# Changes to a minibinder against a DUF2007 protein

The target is a DUF2007 domain-containing protein from Desulfurococcales, or possibly one domain of it.

Target sequence: MIGRITGSTITLQEAMNYWDLRSVLEVLNPLLVEHGYEPVFFFEGTPVLGQGGFSVIIKLSKELAPSDRRLVKRILEANGFKVVEEDQR

Starting binder sequence: ETYHVRQQHRLSGEKKGERVSETVDIDIDLPDGEEYEEIIPVGDAVYTLYLVAVRSPNNPDLAILSQRLVYRDGDEEQVFELDLVIRVRN

In silico complex, binder last:
Amino acid sequence: MIGRITGSTITLQEAMNYWDLRSVLEVLNPLLVEHGYEPVFFFEGTPVLGQGGFSVIIKLSKELAPSDRRLVKRILEANGFKVVEEDQR
Amino acid sequence: ETYHVRQQHRLSGEKKGERVSETVDIDIDLPDGEEYEEIIPVGDAVYTLYLVAVRSPNNPDLAILSQRLVYRDGDEEQVFELDLVIRVRN
Repeated sequence: MIGRITGSTITLQEAMNYWDLRSVLEVLNPLLVEHGYEPVFFFEGTPVLGQGGFSVIIKLSKELAPSDRRLVKRILEANGFKVVEEDQR
Repeated sequence: ETYHVRQQHRLSGEKKGERVSETVDIDIDLPDGEEYEEIIPVGDAVYTLYLVAVRSPNNPDLAILSQRLVYRDGDEEQVFELDLVIRVRN
């Protein structure tokens, strides 16, 4: 599973099933709301195939502050996501 | 009281063996405890999206948005549930 952080966008890709996305979203969403980022969710994929076809794009009202970016990265890594950041390589 | 809900779903299906998709944009003011229902045919399948938002019993500044997506294609049915949190506008 891949988590991409690019400024004001968080993209979760290659989820094996909806439940994997559910677990991480239930942690991320309250954090983003509490910190004033006004997340909008773009869900993509078919729930039936059982092949890592689920993804979500989370668009934020502003860029993640550095401390919030680090926190999001830690949460994604703790939930089995490999994190790719905008400024890395 | 109403809660502003914004989200998008791109739903996939098949028709005559070919992959098809439909995009559903949600931008609504949802009354507290009232269920929103949207039926989205995608190829031979039908998705039904249910949304209900209620004020959080533990934090008056937040509402809990419960979403349920039901996929149906012939005899096959799958249900996907997710709870999100949204800020109550003051």

All structures and binding outcomes here are computed predictions, not measurements.

1. The first design changes L to Y at position 84, in the binder's sixth strand, where leucine rests against target N29 and F41. It scores far below the starting design, which remains the working design. Tyrosine meets the same residues, while binder Y47 loses its hydrogen bond to target T46. The larger, more polar side chain probably fits poorly and shifts the binder.

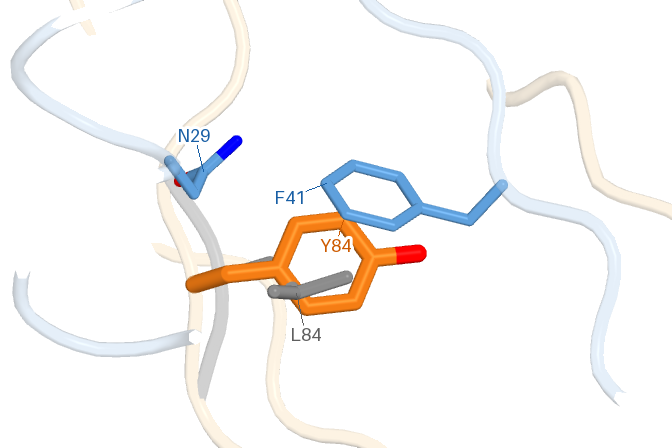
L to Y at position 84 beside target N29 and F41, with the old side chain gray, the new one orange and target residues blue. Only one of the repeated predictions is pictured each time, with dashes for its possible hydrogen bonds; a bond that most other predictions lack is treated as absent in the text.

2. On the same strand, E to L at position 81 replaces a glutamate that only grazes target Y18 and R22. Computed binding stays about level, and the change is not kept. The backbone at 81 now hydrogen bonds to both residues, but binder D83 comes close to target E26. Repulsion between those acids may cancel the gain.

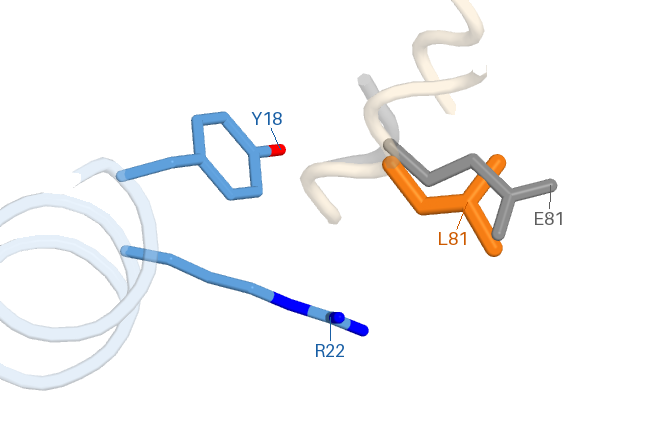
E to L at position 81, with target Y18 and R22.

3. Binder R87, late in the sixth strand, hydrogen bonds to the backbone of target V33. Changing R to N at position 87 is predicted to be harmful. Asparagine only brushes V33, apparently too short to make the bond. A new hydrogen bond from binder Q67 to target Y18 does not make up the difference.

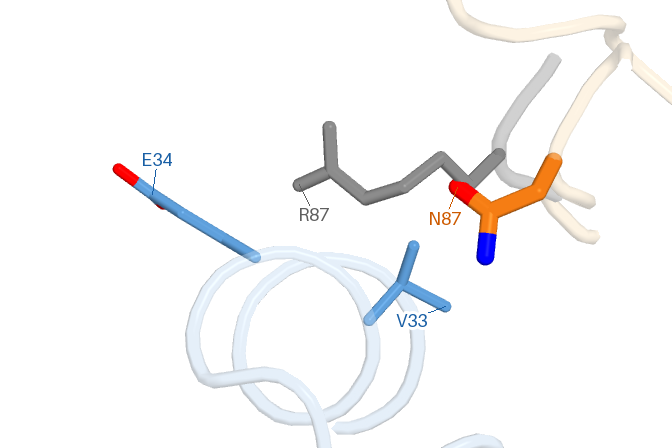
R to N at position 87, with target V33 and E34.

4. The change of L to F at position 84 puts a plain aromatic ring where leucine meets target N29 and F41. Computed binding goes down. Phenylalanine keeps both neighbours and also reaches target F43, so touching more is not enough. Since it lacks tyrosine's hydroxyl, the ring's bulk or shape is probably a problem in itself.

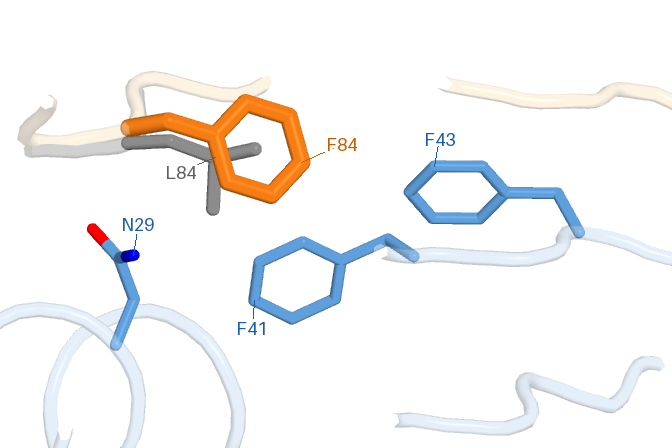
L to F at position 84, with target N29, F41 and F43.

5. In the binder's first strand, H to L at position 9 replaces a histidine lying against target F43. The design scores below the working design. Leucine still touches F43, but the adjacent binder R10 loses its salt bridge to target E44. Histidine may help position this stretch of strand in a way that a purely hydrophobic group does not.

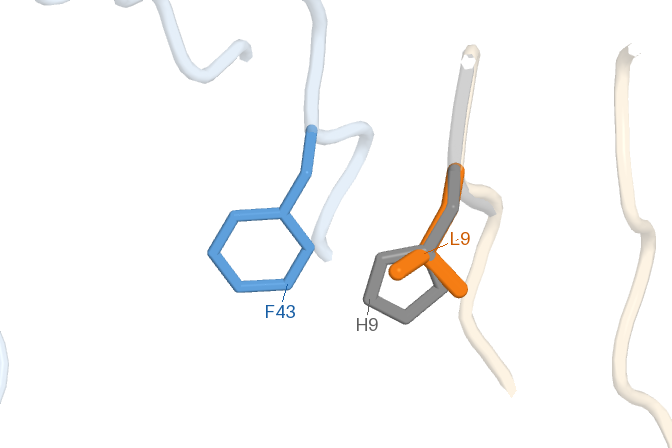
H to L at position 9, with target F43.

6. This design combines H to F at position 9 with Q to F at position 78, in the sixth strand. The histidine contacts target F43, and the glutamine contacts V48 in a target loop. Together the changes are predicted to be harmful. F9 stays on F43, while F78 leaves V48 for target Y18. Either the missing histidine or the lost loop contact could be responsible.

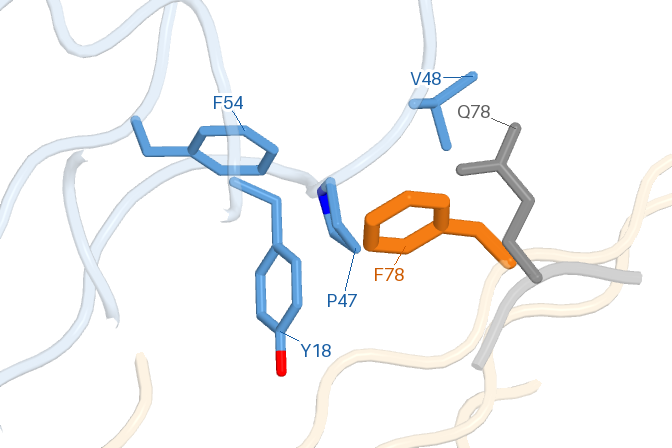
Q to F at position 78, with target Y18, P47, V48 and F54.

7. With E to F at position 81, a ring replaces the glutamate at the fringe of target Y18 and R22. The design scores about level with the working design and is set aside. As with leucine, backbone hydrogen bonds form to both residues, and binder D83 approaches the like-charged target E26. The matching results suggest that hydrophobic bulk here adds little.

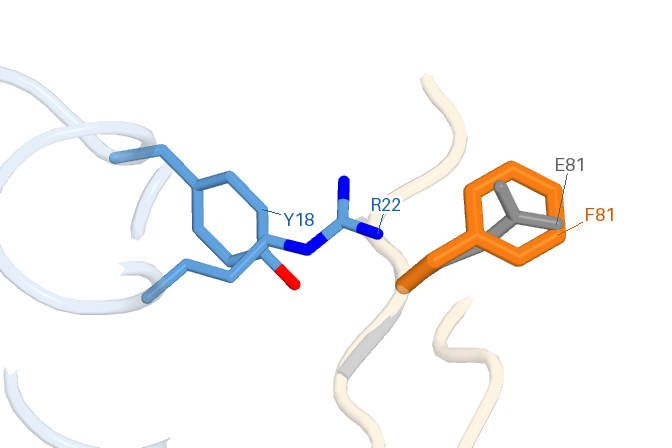
E to F at position 81, with target Y18 and R22.

8. In the fifth strand, Q to N at position 67 shortens an amide side chain that lightly touches target F43. The change is predicted to be harmless, but brings no gain and is not kept. Asparagine has no lasting contact with the target, which suggests that the original touch contributes little.

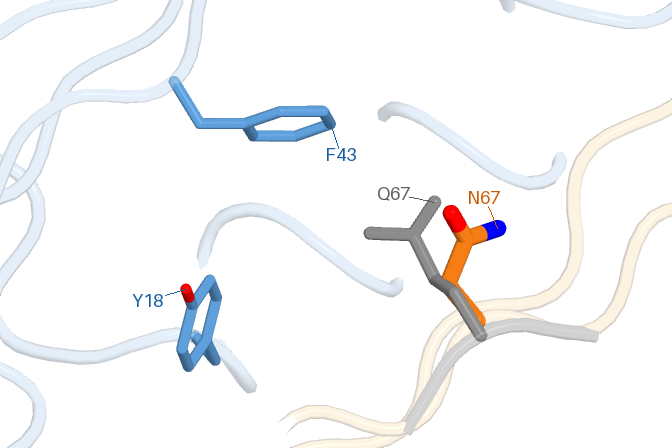
Q to N at position 67, with target Y18 and F43.

9. Here Y to F at position 71 accompanies R to Y at position 87. Binder Y71, in the fifth strand, lies on target V48, and R87 bonds to the backbone of target V33. Computed binding goes down. Y87 preserves that bond and also leans on V33, while F71 moves to target P47, which binder Q78 now touches too. Binder Y47 loses its hydrogen bond to target T46. The rearrangement around this loop may be the cost, though neither change can be blamed alone.

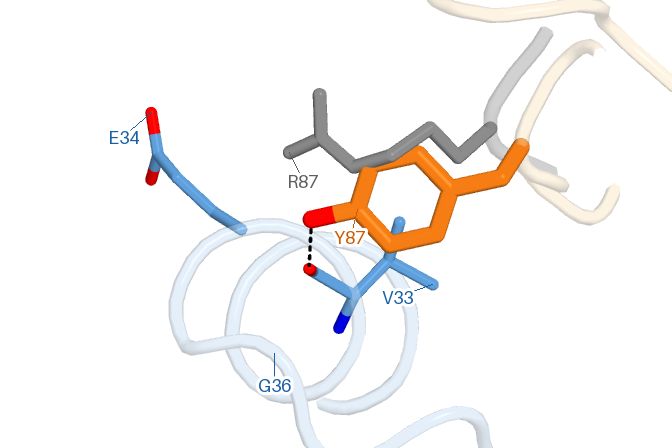
R to Y at position 87, with target V33, E34 and G36.

10. Changing Q to H at position 67 places a small polar ring where glutamine skims target F43. Computed binding is essentially unchanged, and glutamine stays. Histidine, like asparagine, finds no stable partner on the target, again implying that this position carries little of the working design's interface.

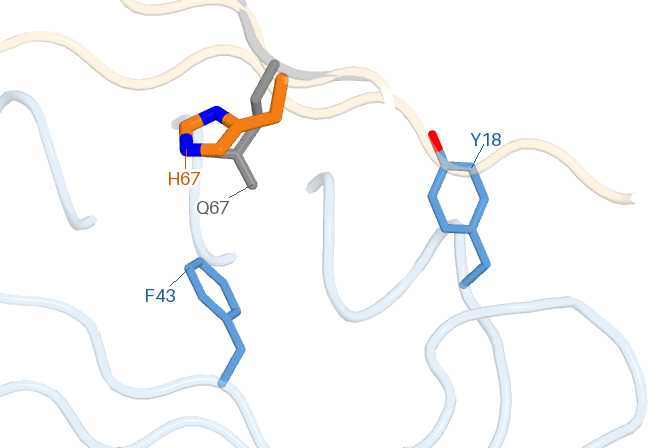
Q to H at position 67, with target Y18 and F43.

11. Two first-strand neighbours change together, H to F at position 9 and R to Y at position 10. H9 touches target F43. R10 pairs its backbone with target F43 and G45, and its side chain lies along target E44 in a salt bridge. The design scores far below the working design. F9 keeps its contact, and Y10 still bonds to F43 and touches E44, but the salt bridge and the G45 bond disappear. Binder Q78 also leaves target V48. Weaker strand pairing and lost charge attraction are plausible causes, with each change's share unknown.

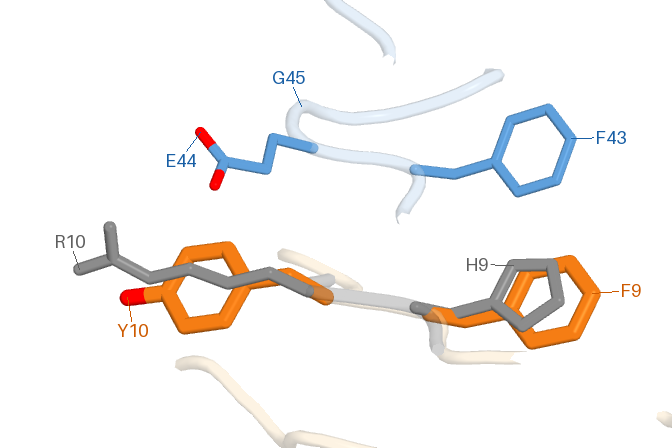
R to Y at position 10 and H to F at position 9, with target F43, E44 and G45.

12. The change of L to I at position 84 keeps the size of the side chain against target N29 and F41 but moves its branch toward the backbone. It is predicted to be harmful. Isoleucine has the same partners, so the contacts do not explain the result. Taken with the aromatic variants, it suggests a site that suits leucine's particular shape.

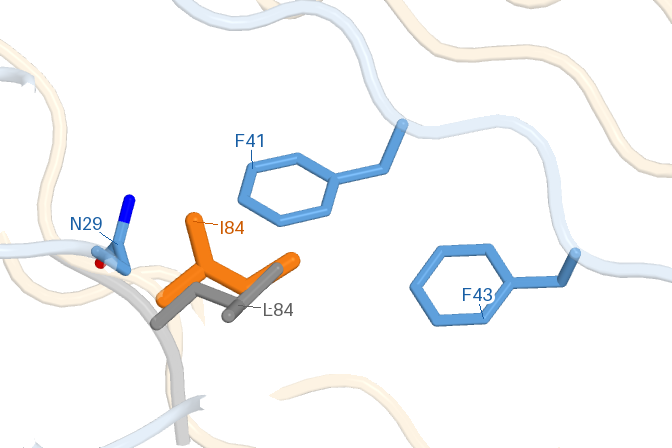
L to I at position 84, with target N29, F41 and F43.

13. Changing R to K at position 10 puts another positive residue where arginine forms a salt bridge with target E44 and backbone bonds with target F43 and G45. Computed binding holds about steady, and arginine is retained. Lysine keeps the E44 interactions and the F43 bond but loses the G45 bond. That bond therefore seems dispensable, and is unlikely to explain design 11 by itself.

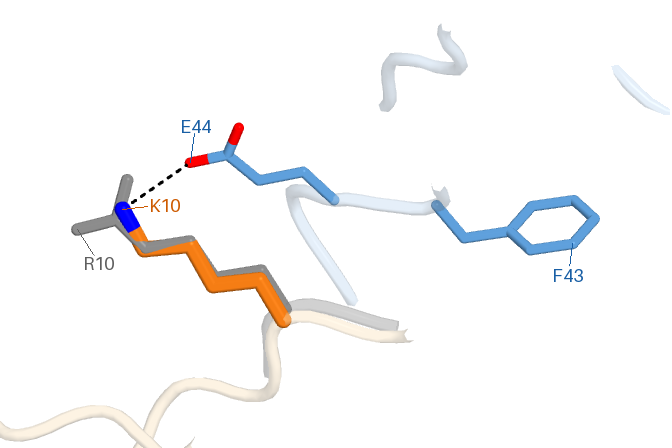
R to K at position 10, with target F43 and E44.

14. This design joins L to V at position 11 with F to M at position 80. L11, in the first strand, has no persistent target contact, while F80, in the sixth, sits against target Y18 and P47. Computed binding goes up, and both changes enter the working design. V11 just brushes target G45, and M80 keeps the ring's partners while also reaching target F54. Binder Q67 settles onto target F43, although binder D83 nears target E26. Flexible methionine may fit this hydrophobic patch better, but no design separates its effect from valine's.

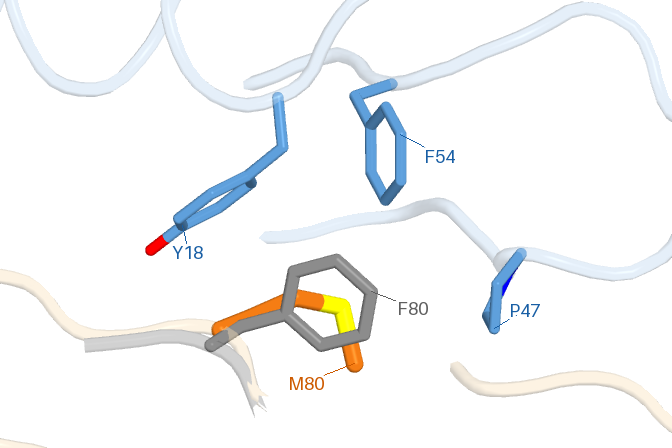
F to M at position 80, with target Y18, P47 and F54.

15. Next come Q to V at position 7, in the first strand, and L to Q at position 62, in the fifth. Q7 makes only glancing contact with target F41 and F43, as L62 does with target V33. The pair scores below the working design. V7 sits firmly on both rings, Q62 grazes target E34, and binder L84 gains F43. However, binder Q67 loses F43, and binder L82 loses target L25 and E26. Closer contact with the target's strand may come at the expense of its helix, though the two changes are not tested apart.

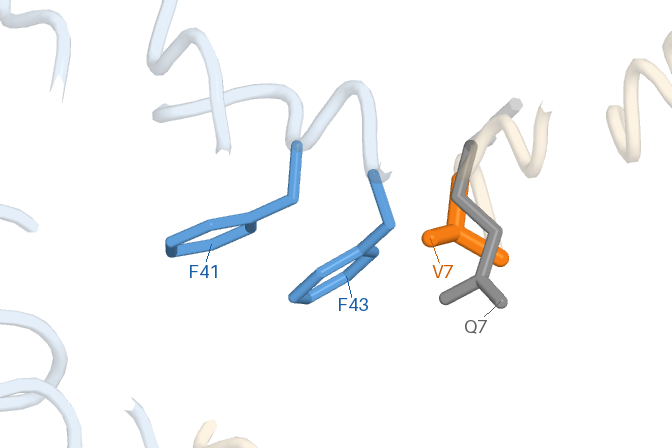
Q to V at position 7, with target F41 and F43.

16. In the working design, the backbone of binder E81 now hydrogen bonds to target Y18. Changing E to P at position 81 is predicted to be helpful and is carried forward. Proline makes the same bond, so no new contact explains the gain. Its ring may hold the backbone in a shape suited to the target, something leucine and phenylalanine cannot do, although their results come from the starting design.

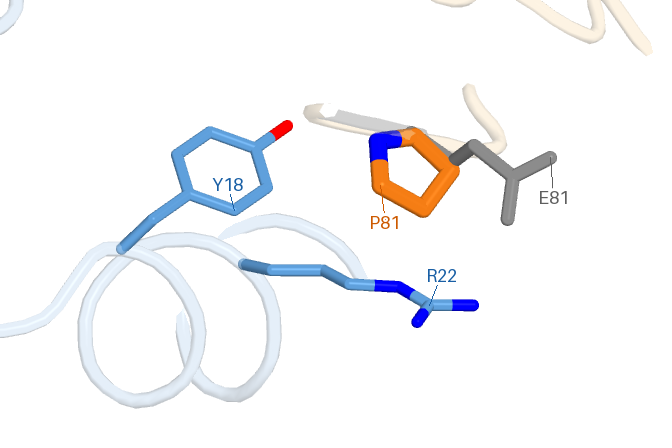
E to P at position 81, with target Y18 and R22.

17. In the fourth strand, Y to K at position 47 replaces a ring that now rests on target P47. Computed binding goes down. Lysine leaves P47, lies against target T46, and hydrogen bonds to T46 and the backbone of target G45. Binder Y71 also gains T46, and binder P81 adds a backbone bond to target R22. These gains may not repay the loss of ring-on-proline packing and the cost of drawing a charge partly out of water.

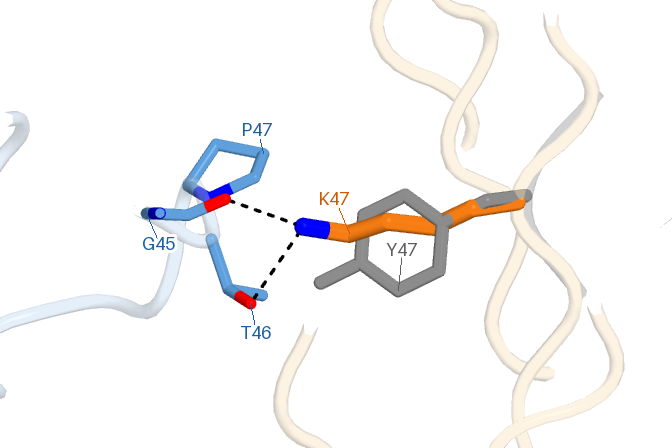
Y to K at position 47, with target G45, T46 and P47.

18. The change of E to L at position 76 removes a sixth-strand charge that has no regular partner on the target. The design scores about the same as the working design and is not kept. Leucine only just reaches target V48, probably burying too little surface to matter.

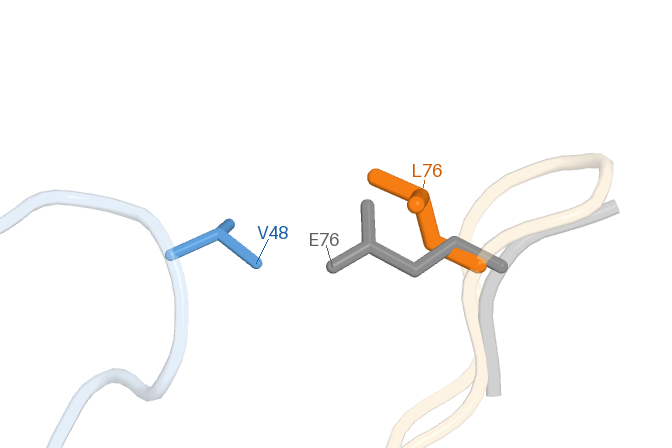
E to L at position 76, with target V48.

19. In the first strand, S to Y at position 12 enlarges a residue that faintly touches target G45 and T46. The design scores above the working design and replaces it. Tyrosine lies across target E44 and G45 and hydrogen bonds to E44. Binder R19 gains a bond to the backbone of target Q51, while binder R10 loses its salt bridge to E44. The added packing and hydrogen bonds seem to outweigh that loss.

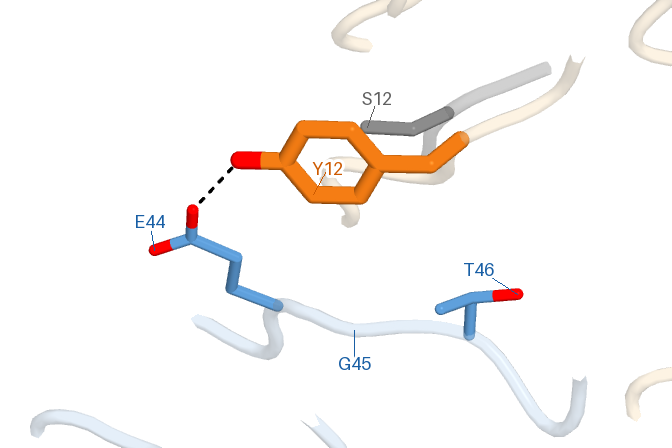
S to Y at position 12, with target E44, G45 and T46.

Design 19 is the best overall. It scores far above the start, and its interface is predicted with confidence. It carries L to V at position 11, S to Y at position 12, F to M at position 80 and E to P at position 81.

Final binder sequence: ETYHVRQQHRVYGEKKGERVSETVDIDIDLPDGEEYEEIIPVGDAVYTLYLVAVRSPNNPDLAILSQRLVYRDGDEEQVMPLDLVIRVRN

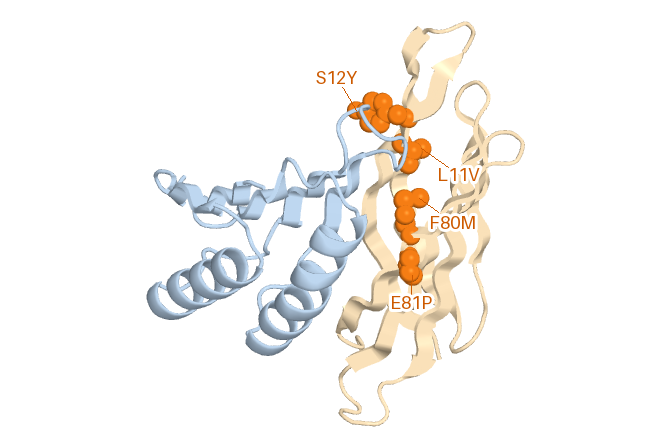
The final complex, with the target pale blue, the binder pale orange and side chains that differ from the start as orange spheres.

The predictions favor a binder that pairs one strand with target F41 to G45 and lays another along the helical surface from target Y18 to V33. In the binder's first strand, the backbones of Q8 and R10 supply the pairing, histidine is preferred at 9 against target F43, and tyrosine at 12 covers target E44 and G45. Arginine and lysine serve about equally at 10, though the final design does without the salt bridge.

In the binder's sixth strand, the predictions favor flexible methionine at 80, tested only alongside valine at 11, and rigid proline at 81. L82 and L84 provide hydrophobic contact with both the target's helix and its strand, the backbone of V85 bonds to target N29, and a long hydrogen bond donor, arginine, reaches target V33 from 87. Binder Y47 and Y71 supply aromatic cover for target P47.

The changes to avoid, by these predictions, are rings or isoleucine at binder position 84, a short amide at 87, leucine at 9, lysine at 47, and aromatic replacements at 9 and 10 together. Small polar swaps at 67 and hydrophobic bulk at 76 or 81 offer little. Extra contacts alone are a poor guide, since several designs gain them while computed binding goes down.